# Substitutions in a nanobody designed against an SRPBCC family protein

Target, an SRPBCC family protein: MPGRLRHFELRLETPLPAPIAWARILDLRAHDRLIPFTHIIEGLASADELRPGHRFVACTLLTRVGFRGRLLGFNDVMTFEEIEPPEEAHAGHARIVKSGKLVRGSIEVTVSPGRGDGAGRNENRPTPGSTVRWSQDFGLARFPGIVGLAAFAVAGPAYWVTLKRLLRG

Starting nanobody, numbered sequentially along the chain: QVQLVESGGGLVQPGRSLRLSCAASGYDRPFIVMAWYRQAPGKQRELVASITVYGDEAYADSVKGRFTISRDNGKNTVYLQMNSLKPEDTAVYYCNVKRGNYWGQGTQVTVSS

Modelled complex:
Amino acid sequence: MPGRLRHFELRLETPLPAPIAWARILDLRAHDRLIPFTHIIEGLASADELRPGHRFVACTLLTRVGFRGRLLGFNDVMTFEEIEPPEEAHAGHARIVKSGKLVRGSIEVTVSPGRGDGAGRNENRPTPGSTVRWSQDFGLARFPGIVGLAAFAVAGPAYWVTLKRLLRG
Amino acid sequence: QVQLVESGGGLVQPGRSLRLSCAASGYDRPFIVMAWYRQAPGKQRELVASITVYGDEAYADSVKGRFTISRDNGKNTVYLQMNSLKPEDTAVYYCNVKRGNYWGQGTQVTVSS
């Protein structure tokens, strides 16, 4: 079976209010600027322009090794299947599905407003402005085994760094 | 097709508690966000609380400290524990997934002396 899907989940807390955090982490133009070796070659948009069916393509160049001007790299073809921005008492949610020939999987994003305690919760504990969760199934279809595992091991930390940078600035 | 069935409503005295349940079916994966709304007679439907599949809870200011939302991902079921009920909590309570796209039939909660 080519390319097993592997799962990682990132949880980030931010002092930003949920609508601001949402706008930053789903700003595809900021993703294009902040990710090394990866550019959004199709479907650039800010978060407020995103709708169900919005397609975007990220191209990652792995090396400068080329043959006749062709660099080693791959395309990650993605479509927003669901997108619902956050509100005061309702978490935002986006589902992105990957449909490229090489990169498979899906992404689930939630941005939850900072909560007040429900019954019985400690009111003295500081709450973050919002909680961002980035849950991803990831795999490479053509290169199972060692290559897929190596790509997975890099993907989680790369997304962590990118999301933290998006939320700071 | 998605189906939502609410239960647990009733008539109670102020200060008492009720627990609402909503069983969801007809979806090929857990709903990522499940929510409770309510609608009092003559008023617009308002958001009460939501919970993500990860357990992240959010509440409207009017119910904070009194209501607790929870879920059982294995049963695709969401609950609303309503403590210290007040007459202004009287409403039809609706379960929702996908914000406005799928609604249950609602369950009546009446808080009255």
């Amino acid at each position: 079976m080519p390319g097993r899907l592997r799962h990682f989940e990132l949880r980030l807390e931010t002092p930003l209010p949920a609508p601001i955090a949402w706008a930053r982490i789903l700003d595809l133009r900021a993703h294009d600027r902040l990710i090394p070796f990866t550019h959004i070659i199709e479907g650039l948009a800010s978060a407020d322009e995103l709708r169900p069916g919005h397609r975007f393509v990220a191209c990652t160049l792995l090396t400068r090794v080329g043959f006749r001007g062709r660099l080693l790299g791959f395309n990650d073809v993605m479509t927003f299947e669901e997108i619902e921005p956050p509100e005061e008492a309702h978490a935002g949610h986006a589902r992105i599905v990957k449909s490229g020939k090489l990169v498979r999987g899906s992404i689930e994003v939630t941005v939850s407003p900072g909560r007040g305690d429900g019954a019985g919760r400690n009111e003295n504990r500081p709450t973050p402005g919002s909680t961002v969760r980035w849950s991803q199934d990831f795999g490479l279809a053509r290169f199972p085994g060692i290559v897929g595992l190596a790509a997975f091991a890099v993907a989680g930390p790369a997304y962590w760094v990118t999301l933290k940078r998006l939320l700071r600035g | 097709q998605v189906q939502l069935v609410e239960s647990g409503g009733g008539l109670v005295q102020p200060g008492r508690s009720l627990r609402l349940s909503c069983a969801a079916s007809g979806y090929d994966r857990p709903f990522i966000v499940m929510a409770w709304y309510r609608q009092a007679p003559g008023k617009q439907r308002e958001l009460v609380a939501s919970i993500t599949v990860y357990g992240d809870e959010a509440y409207a200011d009017s119910v904070k400290g009194r209501f607790t939302i929870s879920r059982d991902n294995g049963k695709n079921t969401v609950y609303l524990q309503m403590n210290s009920l007040k007459p202004e909590d009287t409403a039809v309570y609706y379960c929702n997934v996908k914000r406005g796209n799928y609604w249950g039939q609602g369950t009546q909660v009446t808080v009255s002396s």

All structures and binding effects were computed predictions, not experimental measurements.

## 1. D28S/S50N

The binder's Asp28 (CDR1) had no steady contact, while Ser50 (CDR2) hydrogen-bonded to the target backbone at Ala89 and Ala91 and lay against His90. In this model, the pair left the binder far worse at binding. No reliable complex emerged, so the cause remained unclear.

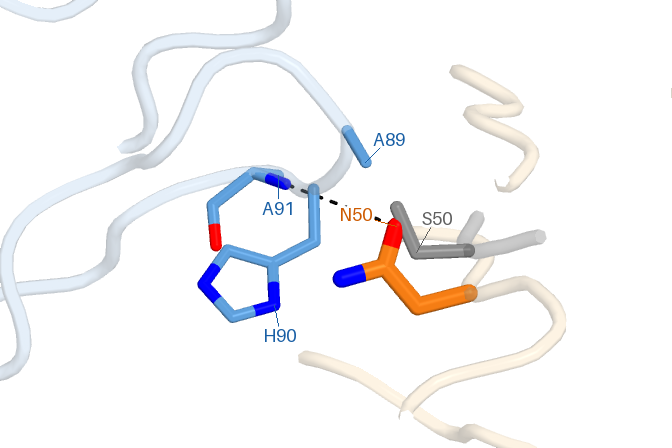
S50N beside target Ala89, His90 and Ala91, with the old side chain gray, the new one orange and target residues blue. Each close-up shows one of several predicted models, with close polar atoms joined by dashes; a bond that most other predictions lack is treated as absent in the text.

## 2. I32Y/D56E

Ile32 (CDR1) rested on target His93 and Glu108, and Asp56 (CDR2) touched target Ser112 and formed a salt bridge with Arg133. After substitution, the predicted interaction was about as strong as before, and the starting design was retained. The pose shifted, with Tyr32 also reaching target Thr110 and Glu56 reaching target Thr131. Conserving the negative charge presumably preserved the salt bridge.

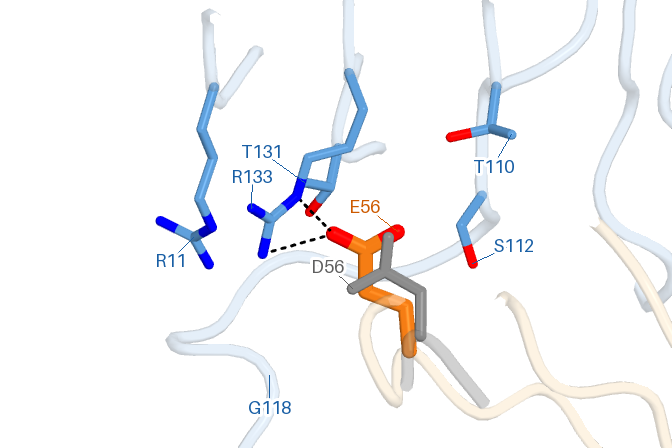
D56E near target Ser112, Thr131 and Arg133.

## 3. D56H/R99Y

Asp56 paired with target Arg133. Arg99 (CDR3) paired with target Glu87, contacted Glu84 and His90, and hydrogen-bonded to the target backbone at Pro85 and Ala91. Relative to the best design so far, the variant was predicted to strongly disfavor complex formation. Its placement was uncertain; removing charges that complemented the target was a plausible cause.

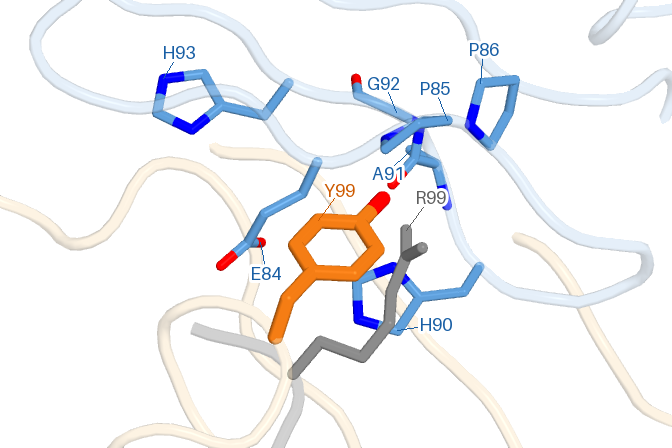
R99Y overlaid on the earlier pose, near target Glu84, Pro85, His90 and Ala91.

## 4. T52N/Y54S

In CDR2, Thr52 touched target Thr110, and Tyr54 covered target Glu9, Thr110, Arg133 and Ser135. The result was much poorer predicted binding, with no dependable pose. Serine probably could not replace the ring's broad contact with these strands, although Asn52 may also have contributed.

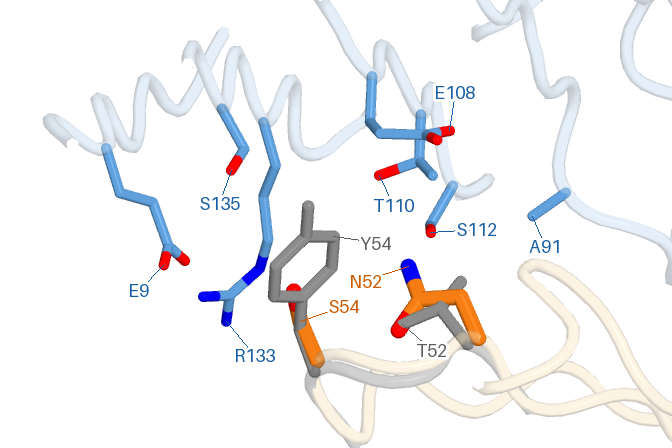
T52N/Y54S overlaid on the earlier pose, near target Glu9, Thr110, Arg133 and Ser135.

## 5. I32Y/N96L

Ile32 contacted target His93 and Glu108, whereas Asn96 (CDR3) only grazed target His90. The substitutions were expected to weaken the complex greatly, and no credible pose was found. Because variant 2 had tolerated Tyr32, Leu96 was the likelier cause, perhaps by disturbing the base of CDR3.

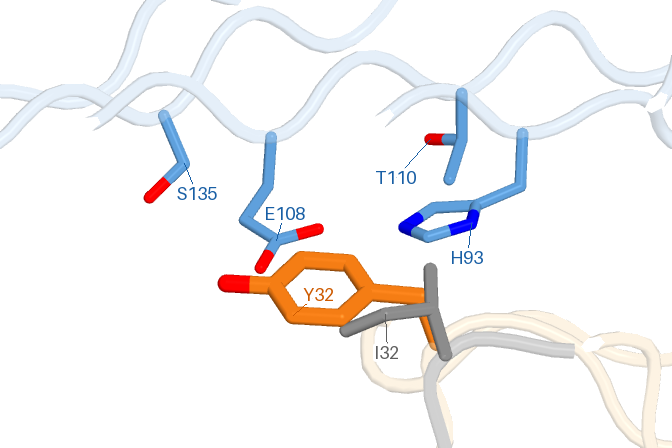
I32Y near target His93, Glu108 and Thr110.

## 6. D56Q/N101Y

Asp56 paired with target Arg133, and Asn101 (CDR3) brushed target Glu84. In the model, the variant bound less well. Gln56 hydrogen-bonded to target Ser112 and touched Gly118, Ala119 and Thr131, while Tyr101 found no steady partner. The new contacts possibly failed to compensate for the lost salt bridge.

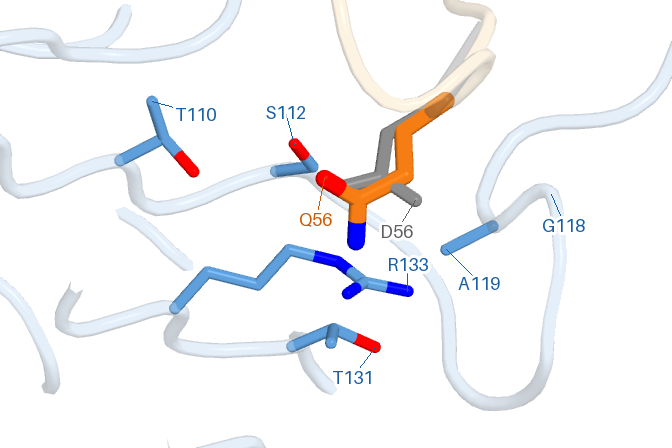
D56Q near target Ser112, Gly118, Ala119, Thr131 and Arg133.

## 7. E57P/N101K

Glu57 (CDR2) formed salt bridges with target Arg115 and Arg121, and Asn101 lay marginally against target Glu84. Once both were replaced, the predicted interaction was strengthened, and this variant became the best design so far. Pro57 just reached target Pro113, Lys101 had no steady contact, and the binder's Arg99 gained a hydrogen bond to the backbone of target Glu84. Proline may have stiffened CDR2, or lysine may have suited the acidic surface nearby.

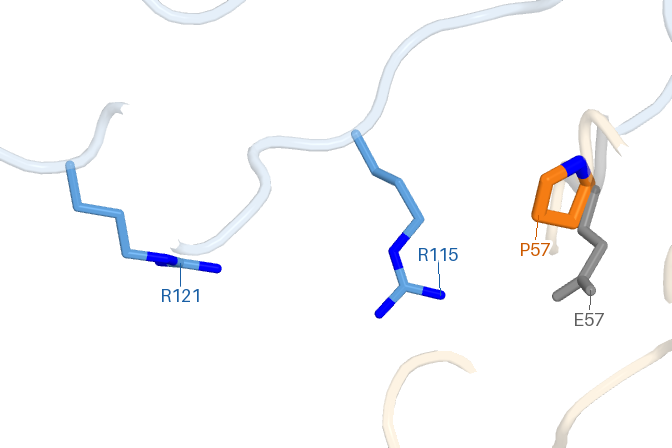
E57P near target Arg115 and Arg121.

## 8. I32L/S50N

Ile32 lay on target His93 and Glu108, while Ser50 hydrogen-bonded to target Ala89 and touched His90. Relative to variant 7, the pair was predicted to favor complex formation, and it was carried forward. Leu32 kept the same partners. Asn50 bonded to the target backbone at both Ala89 and Ala91, and the binder's Tyr27 and Arg29 engaged target Glu82. The amide may have suited this loop, although its failure alongside D28S suggested a dependence on context.

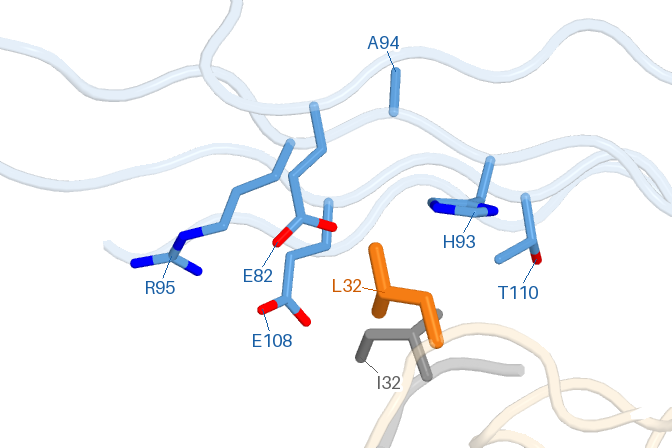
I32L near target His93, Arg95 and Glu108.

## 9. V33Y/D56L

Val33 (CDR1) sat against target Ala91 and His93, and Asp56 contacted target Thr131 and Arg133. Predicted binding was much poorer, and the complex could not be modelled reliably. Tyrosine may have crowded the valine site, and leucine could not supply a salt bridge.

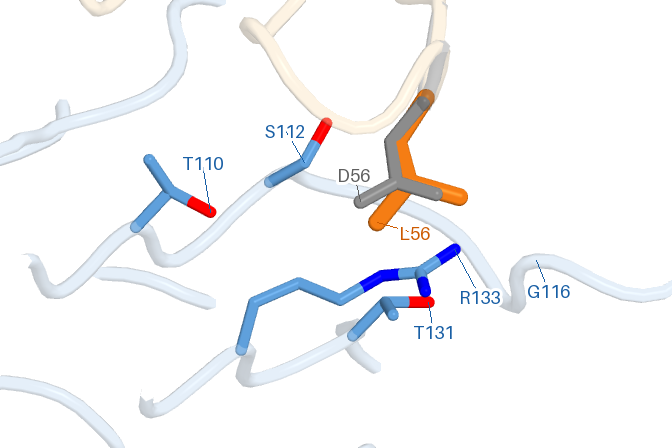
D56L overlaid on the earlier pose, near target Thr131 and Arg133.

## 10. R29N/Y59I

Arg29 (CDR1) formed salt bridges with target Glu81 and Glu82 despite lying against the like-charged Arg95. Tyr59 (CDR2) grazed target Ala89. The substitutions were expected to weaken the complex substantially. Asn29 scarcely reached target Arg95, Ile59 had no steady contact, and the binder's Arg99 lost its packing against target His90. Losing the positive charge beside the glutamates was a likely contributor.

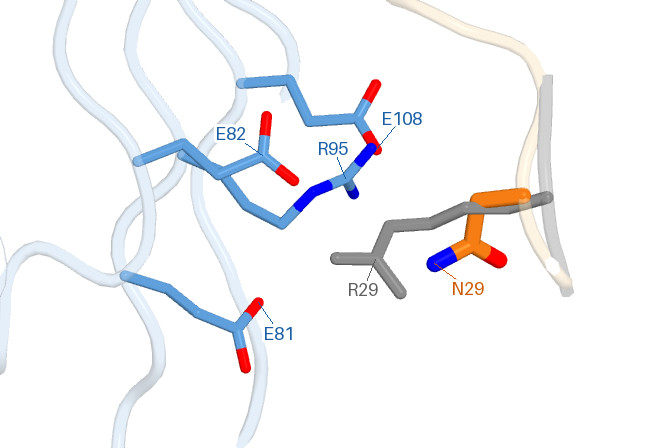
R29N near target Glu81, Glu82 and Arg95.

## 11. T52S/Y54W

Thr52 and Tyr54 both touched target Thr110, with the ring extending to Glu9, Arg133 and Ser135. In this model, the variant bound far less well and had no trustworthy pose. Both changes were chemically conservative, which suggested that at least one site required a precise shape.

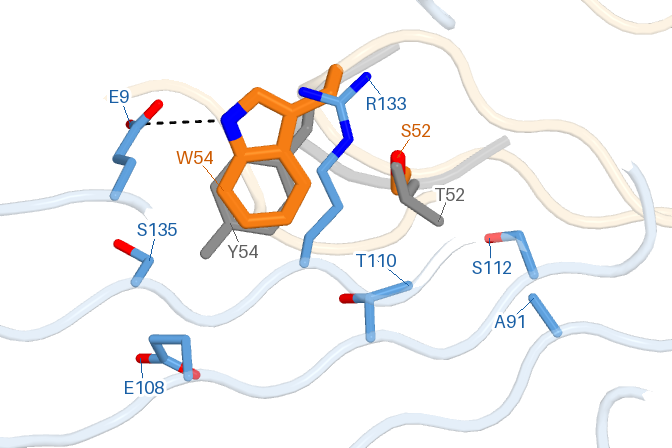
T52S/Y54W near target Glu9, Thr110, Arg133 and Ser135.

## 12. Y27D/L32S

In CDR1, Tyr27 hydrogen-bonded to target Glu82, and Leu32 rested on target His93 and Glu108. With these substitutions, the predicted interaction was strengthened, and the variant became the best design so far. Asp27 had no steady contact, and Ser32 retained only target His93. The binder's Arg29 gained a salt bridge with target Glu108, and Tyr59 met target Glu123. The smaller serine may have opened access to Glu108.

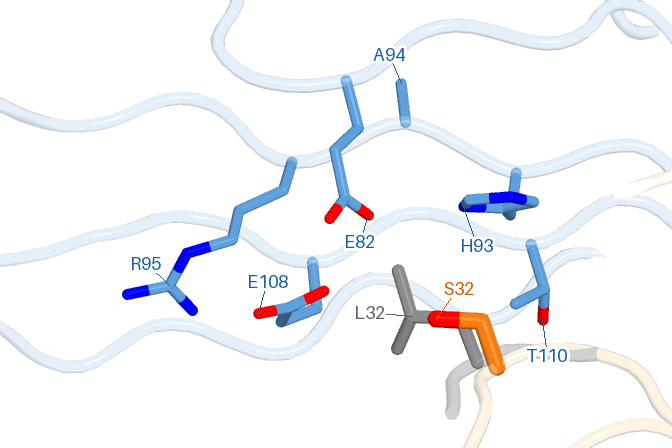
L32S near target His93, Arg95 and Glu108.

## 13. D27Y/V33I

Asp27 had no steady partner, while Val33 lay against target His90, Ala91 and His93. Relative to variant 12, predicted complex formation was essentially unaffected, and the pair was not kept. Tyr27 skimmed target Glu82, Ile33 added target Gly92, and the binder's Arg29 lost its bridge to target Glu108. Asp27 therefore seemed dispensable, unless Ile33 offset its loss.

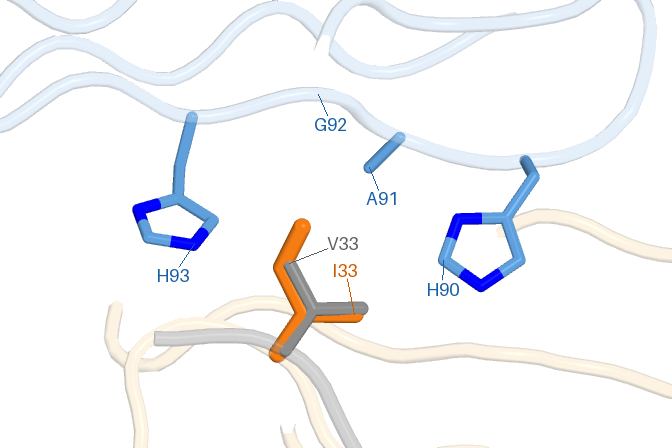
V33I beside target His90, Ala91, Gly92 and His93.

## 14. T52L/D56E

Thr52 touched target Thr110, and Asp56 paired with target Arg133. The outcome was far poorer predicted binding, without a reliable pose. Glu56 had been tolerated in variant 2, which pointed to the larger, nonpolar Leu52 as the likelier misfit.

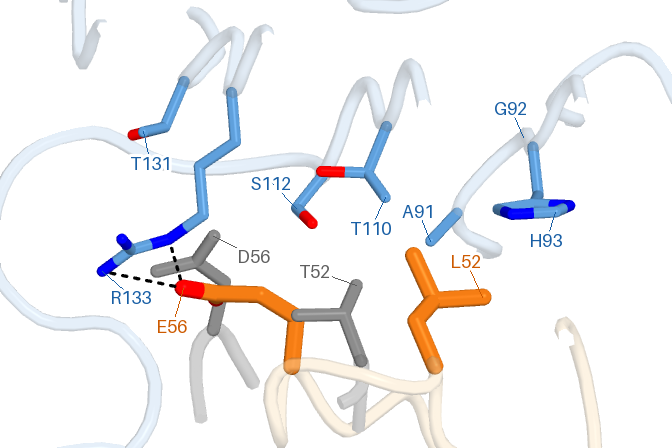
T52L/D56E near target Thr110, Thr131 and Arg133.

## 15. T52N/Y54F

Thr52 and Tyr54 together covered the target strands around Thr110. This pair was expected to weaken the complex severely, and its position on the target was uncertain. Retaining an aromatic ring was insufficient. Asn52, shared with variant 4, or the missing tyrosine hydroxyl could have been responsible.

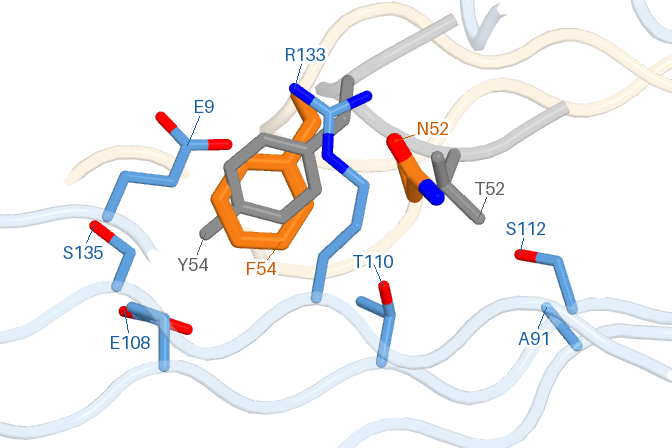
T52N/Y54F near target Glu9, Thr110, Arg133 and Ser135.

## 16. D56Q/K98R

Asp56 formed a salt bridge with target Arg133, as did Lys98 (CDR3) with target Glu82. In the model, the variant was much worse at binding and yielded no dependable pose. Neutralizing position 56 probably contributed, but variant 6 had still docked with Gln56, so the bulkier Arg98 may have added to the loss.

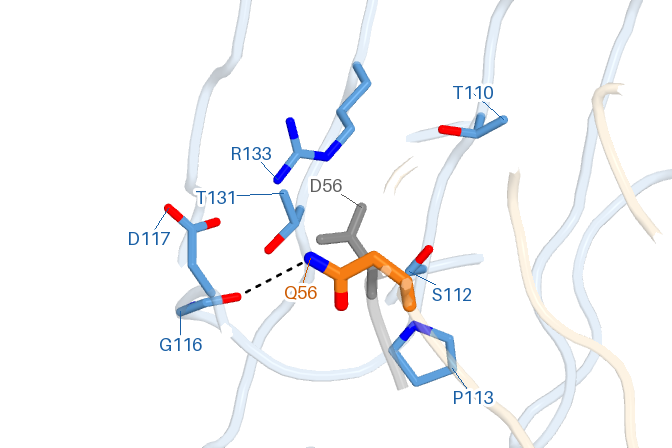
D56Q near target Ser112, Thr131 and Arg133.

## 17. D28S/V33I

Asp28 lacked a steady contact, and Val33 touched target His90, Ala91 and His93. After substitution, the predicted interaction was roughly preserved, and variant 12 remained the best design so far. Ser28 also lacked a partner, Ile33 again reached target Gly92, and the binder's Arg29 lost its bridge to target Glu82. Position 33 apparently accommodated an extra carbon without clear benefit.

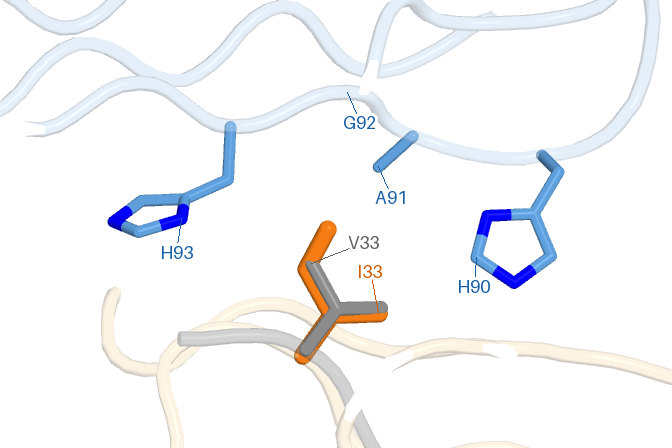
V33I against target His90, Ala91, Gly92 and His93.

## 18. N50S/P57E

Asn50 hydrogen-bonded to the target backbone at Ala89 and Ala91, while Pro57 lightly touched target Ser112, Pro113, Glu123 and Pro126. Restoring the starting residues was predicted to strongly disfavor complex formation. Ser50 kept the same contacts and Glu57 paired with target Arg115, but the binder's Tyr59 lost target Glu123 and Asn124. Proline may have helped position CDR2 against that loop, although its effect was not isolated.

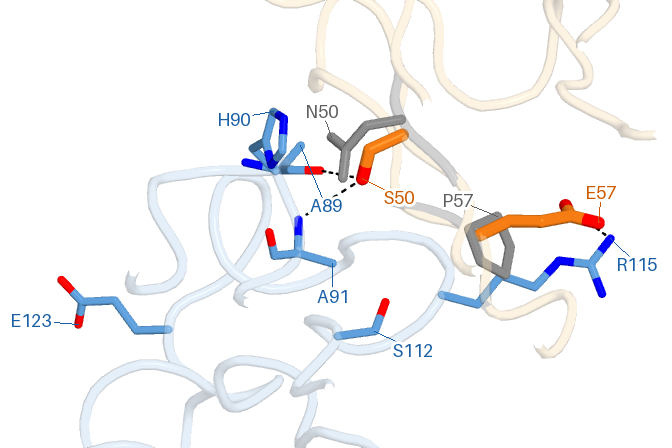
N50S/P57E near target Ala89, His90, Ala91, Arg115 and Glu123.

## What the predictions favored

Variant 12 was the best overall, with far better predicted binding than the starting design and a confidently modelled interface. It carried Y27D/I32S/S50N/E57P/N101K.

Final sequence: QVQLVESGGGLVQPGRSLRLSCAASGDDRPFSVMAWYRQAPGKQRELVANITVYGDPAYADSVKGRFTISRDNGKNTVYLQMNSLKPEDTAVYYCNVKRGKYWGQGTQVTVSS

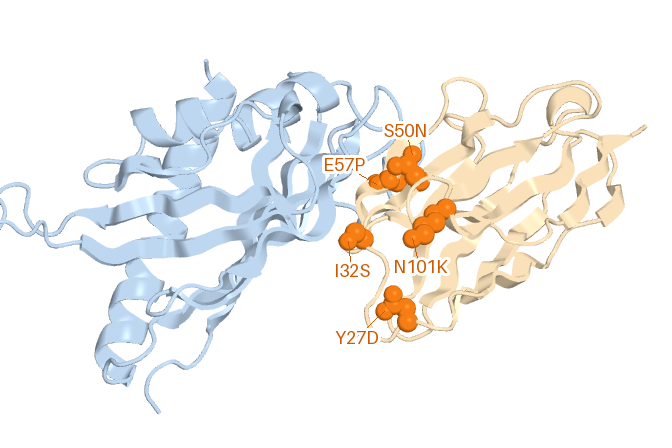
The final complex, with the target pale blue, the binder pale orange and side chains differing from the start as orange spheres.

The predictions favored complementary charges: binder Arg29 for target Glu82 and Glu108, Lys98 for Glu82, Arg99 for Glu87, and an acidic residue at binder position 56 for target Arg133. Against the target's Ala89–His93 stretch, they favored a small Ser32, a compact branched residue at position 33 and a hydrogen-bonding Asn50. Binder Thr52 and Tyr54 covered the strands around target Thr110, while Pro57 accompanied Tyr59's contact with the target loop at Glu123.

Because substitutions were always paired, individual contributions remained inferences. The predictions argued against replacing binder Thr52 or Tyr54, neutralizing positions 29, 56 or 99, introducing Tyr33, Leu96 or Arg98, and giving up Asn50 and Pro57 together, even for an added salt bridge.